The target was an RNA polymerase sigma-70 domain-containing protein from Bacillaceae, or possibly one domain of it: MQSLNYEDQALWARWKEWKDPAAGDDLMRRYMPLVTYHVGRISIGLPKSVHKEDLISLGMLGLYDALEKFDPGRDLKFDTYASFRIRGAIIDGLRKEDWLPRTSREKKKK

The starting binder was a nanobody, numbered here sequentially along its chain: QVQLVESGGGVVQTGDSLMLSCTVSGHVPNPNGMGWFRQTPRKQREFVAAIETFLGEPIYGNSVKGRFTVSRDNAKNMVYLRMNSLKPEDTAVYFCAVITLPDPDDDANGWSAYWGQGTQVTVSS

This is the structural model for those sequences.
Amino acid sequence: MQSLNYEDQALWARWKEWKDPAAGDDLMRRYMPLVTYHVGRISIGLPKSVHKEDLISLGMLGLYDALEKFDPGRDLKFDTYASFRIRGAIIDGLRKEDWLPRTSREKKKK
Amino acid sequence: QVQLVESGGGVVQTGDSLMLSCTVSGHVPNPNGMGWFRQTPRKQREFVAAIETFLGEPIYGNSVKGRFTVSRDNAKNMVYLRMNSLKPEDTAVYFCAVITLPDPDDDANGWSAYWGQGTQVTVSS
């Protein structure tokens, strides 16, 4: 199986070896649909008062973290790795909001 | 104190099926997923499958998709891996893991997780 095409290999090399900001931006744009997918899935279980724009922002932080940490030499698709980072960032942000002011969430749950 | 205990490893033939199980005890802060990794000598630990925490959806590595099934028993805090159509390439030590939320000081594998001790799966040709 061809895991990356030649353009993808060059783009990832620019990012991982040279930390080229333009390559990072291109990778973020390429994988933005993965962020919107996970936001859409997660938002189904949330109150309407939770804004999708906030979830997208959290997911983009997760995607960037995945770009920083992913090793393209591994036998692992980036989509799989990034999905965990994106969901983790969204869930972490939701937990921090539910924890604020560290008392409102406790009143709700206790 | 978190403990993960795997069971079900062994030696099987190509084409066989095998089921791994893992019991998780103790409190895991900020869980993101629960599942399985594997490792062969001289290679980094490879993601196999996990159930993500929020929606309970299974996620699979590319090499096992369609052959392996991960499932969870929330009441017993257990996770399972059913491995079908096993190949010699699946030979590895399989680790149970609770994947945690991202941390800047993640371990060298690029995953923040609690790990079991591992169980050997060997697939004979």

The site was mostly helical. On the target, Tyr81 and Phe84 lay under the binder's CDR3, while Ile42 and Ile91 met CDR2. Around these nonpolar surfaces stood the target's basic Arg41, Lys69, Arg74, Arg85, Arg87 and Arg95. All structures and binding effects described here were inferred by computation, not observed in experiments.

The first round, G110M, was predicted to be highly advantageous. Gly110 in CDR3 had offered only backbone hydrogen bonds, to the target's Tyr81 and Arg85. Methionine kept the first and added packing against Phe70, Asp71, Arg74 and Tyr81. Its flexible, nonpolar side chain probably filled space that glycine had left empty. This variant became the parent sequence.

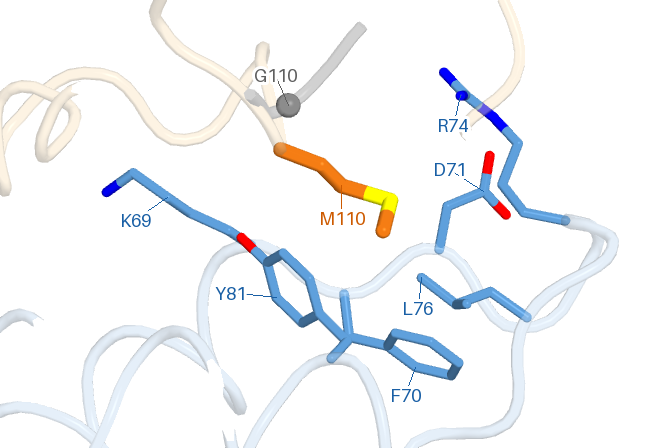
G110M beside Phe70, Asp71, Arg74 and Tyr81, with the old residue gray, the new side chain orange and target residues blue. Each close-up shows one of several predicted models, with close polar atoms joined by dashes; a bond that most other predictions lack is treated as absent in the text.

P31H+I99K scored far below the parent sequence. The backbone of Pro31 in CDR1 had hydrogen-bonded to the target's Arg95, and Ile99 in CDR3 had rested on its Phe84. The variant could not be placed reliably. A charge against that ring may have been costly, as may the loss of proline's rigidity.

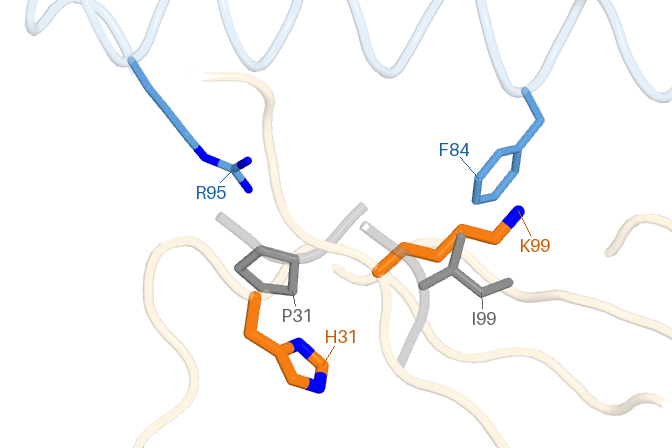
P31H+I99K laid onto the earlier pose, with the target's Phe84 and Arg95.

P104D+M110G was predicted to bind worse. In CDR3, position 104 lost a backbone hydrogen bond to the target's Lys69, the restored glycine only grazed Arg74, Tyr81 and Arg85, and the binder shifted. The decline fitted the loss of methionine's packing, although the aspartate may have contributed.

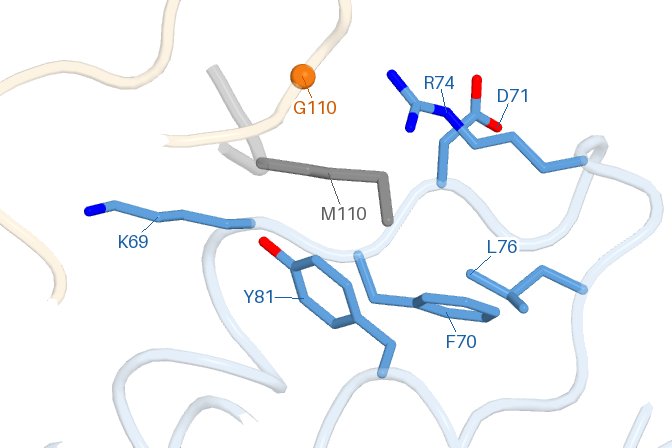
M110G near the target's Phe70, Asp71, Arg74 and Tyr81.

I99V+M110R was predicted to be severely damaging, and gave no dependable pose. Valine shortened the side chain that had met the target's Phe84, while arginine brought positive charge to a position that had packed against its Arg74. Either could have been responsible.

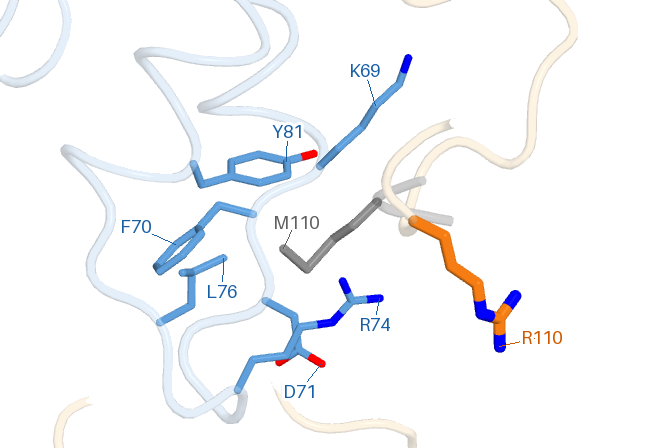
M110R with the target's Asp71, Arg74 and Tyr81.

L101G+D107E scored above the parent sequence and replaced it. Leu101 in CDR3 had packed against the target's Asp92, which glycine scarcely reached. Asp107 had lain near the target's like-charged Glu68, whereas Glu107 just brushed Lys69. The binder's Asn32 and Thr100 also gained hydrogen bonds to the target's Arg85. Relief of repulsion or a resettled loop could explain the gain.

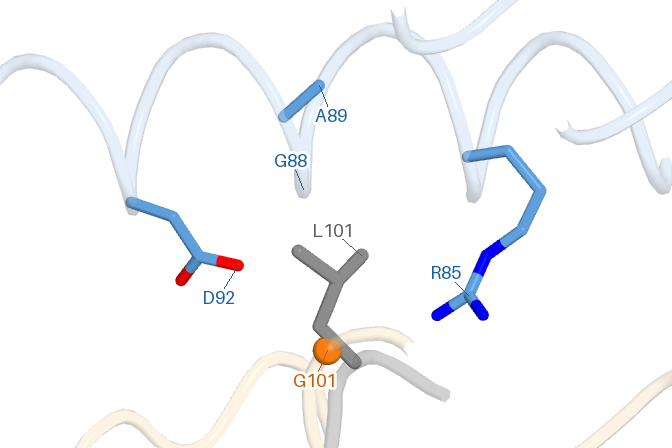
L101G near the target's Arg85, Gly88, Ala89 and Asp92.

With F54E, the design was predicted to bind far worse. Phe54 in CDR2 had covered the target's Ile42, Ile91 and Leu100, and the glutamate variant found no convincing placement. A carboxylate is costly to strip of water, and this hydrocarbon patch presumably offered little in return.

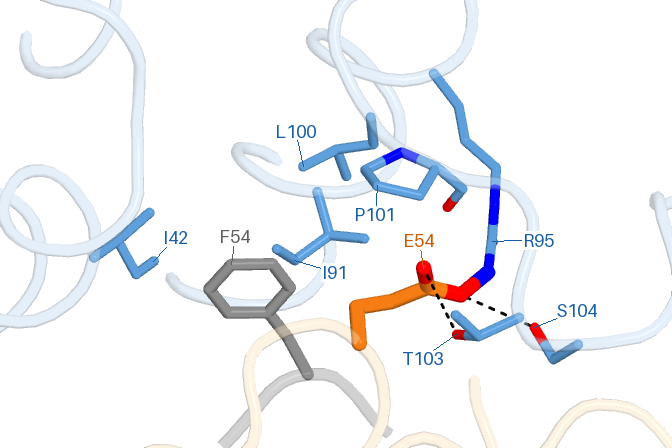
F54E with the target's Ile42, Ile91 and Leu100.

F54Y was predicted to be tolerated, scoring about level with the parent sequence, which was retained. Tyrosine still packed on the target's Ile42 and Ile91, though no longer on Leu100. The ring appeared to do the work, with no evident benefit from the hydroxyl.

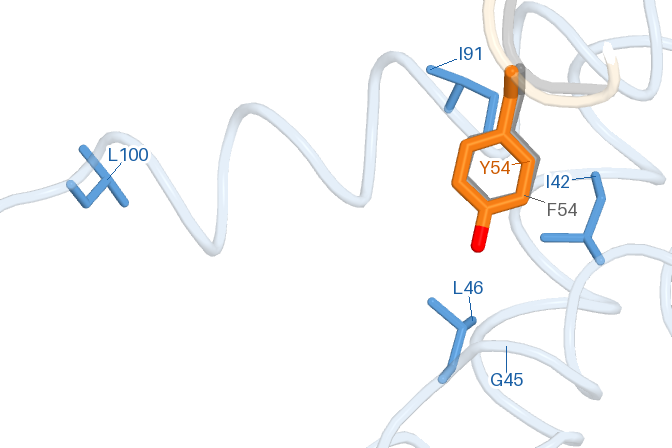
F54Y against the target's Ile42, Ile91 and Leu100.

I59F+G101F was predicted to be advantageous and became the parent sequence. In CDR2, Phe59 kept isoleucine's contacts with the target's Thr80 and Phe84 and added Ser83. In CDR3, Phe101 lay across the target's Arg85, Gly88, Ala89 and Asp92, where glycine had made almost no contact. Small residues such as Gly88 and Ala89 let a flat ring approach a helix closely. Both replacements broadened the packing, so neither could take sole credit.

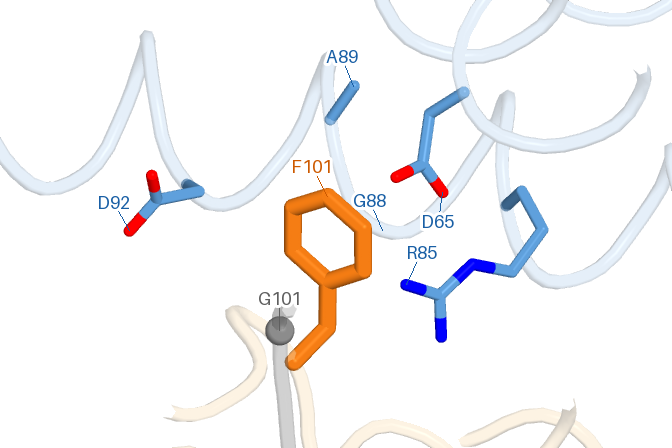
G101F alongside the target's Arg85, Gly88, Ala89 and Asp92.

L55A scored far below the new parent sequence. Leu55 in CDR2 had packed against the target's Arg41 and Arg87, and alanine fell almost out of reach of both. Arginine offers a hydrocarbon stem as well as a charge, and covering those stems probably mattered here.

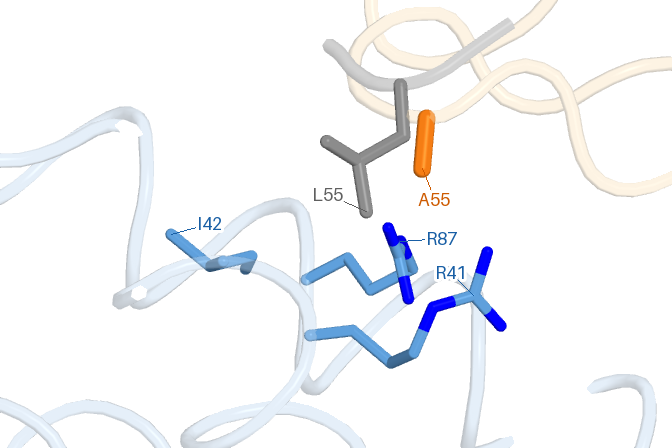
L55A near the target's Arg41, Ile42 and Arg87.

Predicted binding was also far worse for F54V+E57Q. Valine retained only Ile91 from the target's nonpolar patch. Glu57 in CDR2 had formed salt bridges with the target's Arg41 and Arg87, while neutral glutamine made only a glancing contact with Tyr37. Packing and charge pairing were lost together, leaving their shares unresolved.

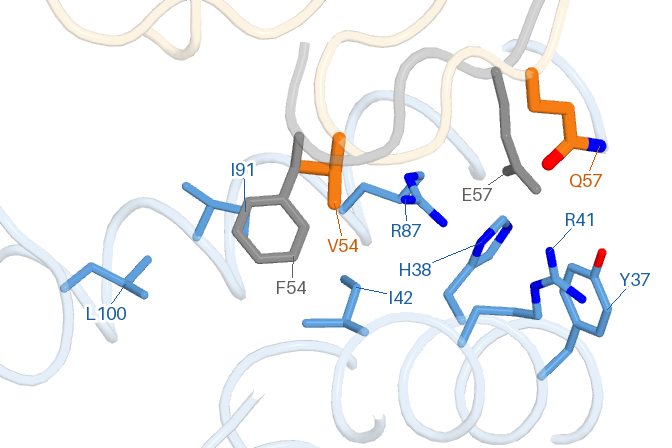
F54V+E57Q with the target's Tyr37, Arg41, Ile42, Arg87, Ile91 and Leu100.

F54D+D103S was predicted to be strongly damaging. In a shifted pose, Asp54 paired with the target's Arg95 and touched Leu100 but left Ile42 and Ile91. Asp103 in CDR3, though close to the target's acidic Asp65, had formed salt bridges with Lys69 and Arg85. Serine instead made a backbone hydrogen bond to Arg85 and packed on Asp92. The new contacts apparently did not make up for the old.

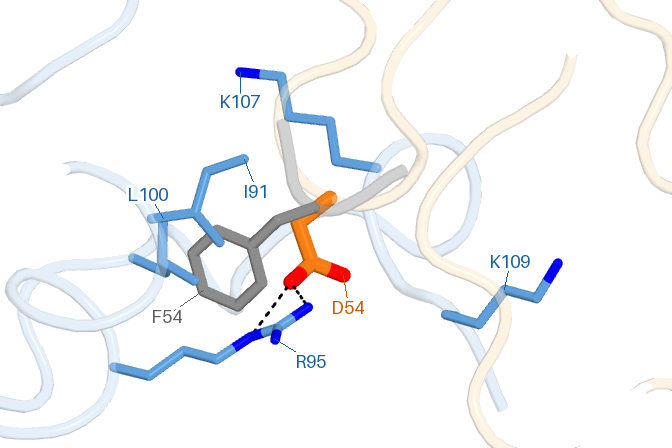
F54D with the old binder laid onto the new pose, near the target's Ile91, Arg95 and Leu100.

F54Y+M110G scored below the parent sequence. Tyrosine preserved the packing on the target's Ile42, Ile91 and Leu100, while glycine kept only the backbone hydrogen bond to its Tyr81. Since F54Y alone had been tolerated earlier, the missing methionine side chain was the likelier cause.

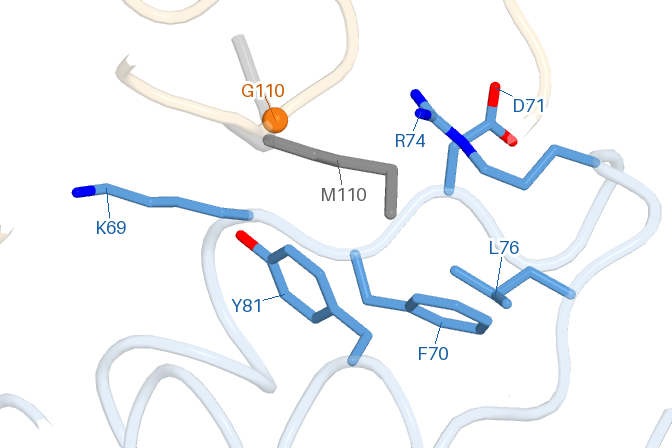
M110G beside the target's Phe70, Arg74 and Tyr81.

E107Y+W111F was predicted to bind far worse. Position 107 remained marginal to the interface, and Phe111 in CDR3 kept tryptophan's contacts with the target's Tyr81 and Phe84 while adding Leu76. The binder's Asp103 lost its salt bridge to the target's Lys69, but the contacts did not readily explain so large a decline.

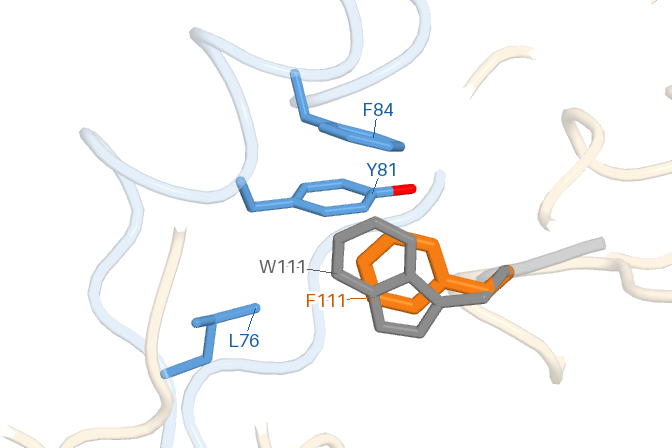
W111F against the target's Leu76, Tyr81 and Phe84.

L55R was predicted to be highly damaging. The new side chain gave up leucine's packing on the target's Arg41 and Arg87 and hydrogen-bonded to the backbone of Ile42 and Ile44. As with alanine, the lost packing was a plausible cause, perhaps compounded here by repulsion between arginines.

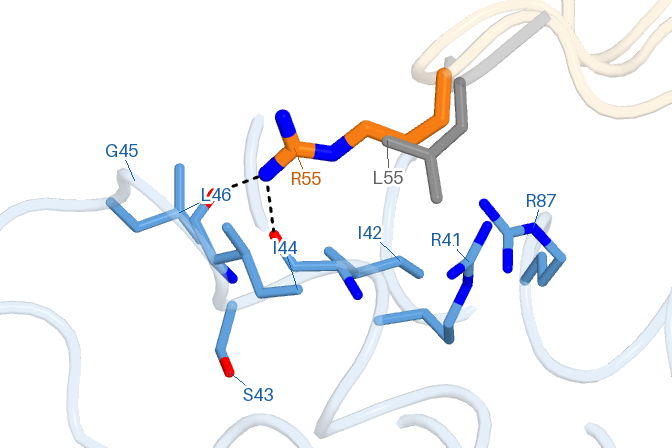
L55R among the target's Arg41, Ile42, Ile44 and Arg87.

A50K+N109Q scored far below the parent sequence. Ala50 in CDR2 had sat against the target's Phe84, whereas Asn109 in CDR3 had only skimmed its Lys69. No trustworthy pose emerged. Crowding a long, charged side chain against Phe84 was the more obvious suspect, though it was not tested alone.

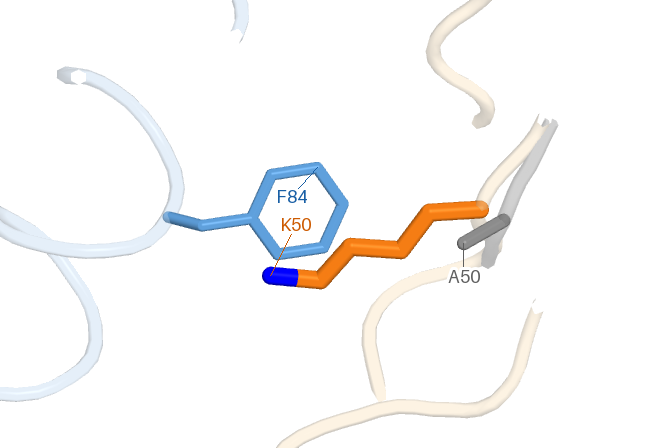
A50K laid onto the earlier pose, next to the target's Phe84.

L55I+D103K was predicted to bind much worse. The pose shifted, and Ile55 met the target's Ile42 and Leu46 instead of Arg41 and Arg87. Lys103 forfeited the salt bridges to the target's Lys69 and Arg85, making a backbone hydrogen bond to Arg85 and packing on Asp92. Charge reversal may have driven the shift, but isoleucine's different branching could not be excluded.

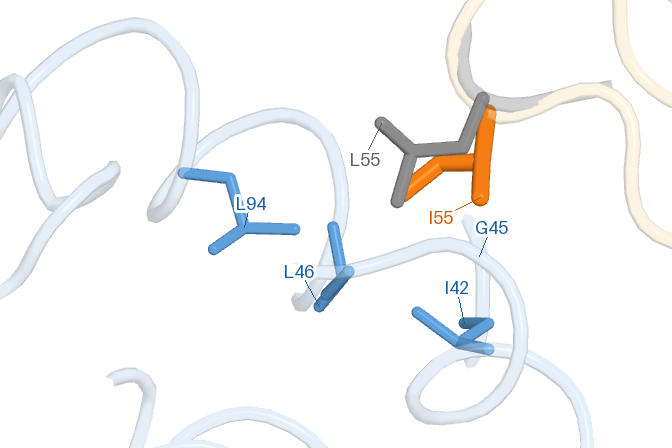
L55I with the old binder laid onto the new pose, near the target's Ile42 and Leu46.

The best design overall came from the eighth round and differed from the start by I59F+L101F+D107E+G110M. It scored far above the starting nanobody, with a confidently modelled interface: QVQLVESGGGVVQTGDSLMLSCTVSGHVPNPNGMGWFRQTPRKQREFVAAIETFLGEPFYGNSVKGRFTVSRDNAKNMVYLRMNSLKPEDTAVYFCAVITFPDPDDEANMWSAYWGQGTQVTVSS

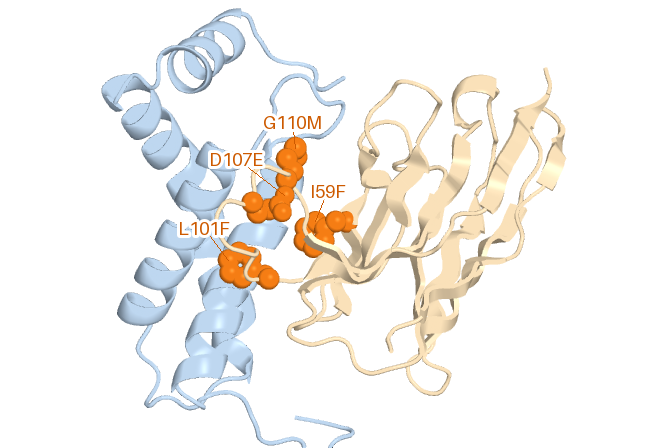
The final complex, with the target pale blue, the binder pale orange and the side chains that differ from the start as orange spheres.

Against this target, the predictions favored broad nonpolar packing flanked by acidic side chains. The clearest preferences in the binder were methionine at 110 against the target's Phe70, Arg74 and Tyr81, phenylalanine or tyrosine at 54 over its Ile42 and Ile91, and leucine at 55 against its Arg41 and Arg87. Phenylalanines at 59 and 101 were favored as a pair.

With less certainty, since they were changed only in combination, the predictions supported keeping the binder's Ala50, Ile99 and Trp111 around the target's Phe84, and its Glu57 and Asp103 opposite basic target residues. They disfavored an acidic or small side chain at 54, the loss of packing at 55 or 110, and positive charge near Phe84 or the target's arginines.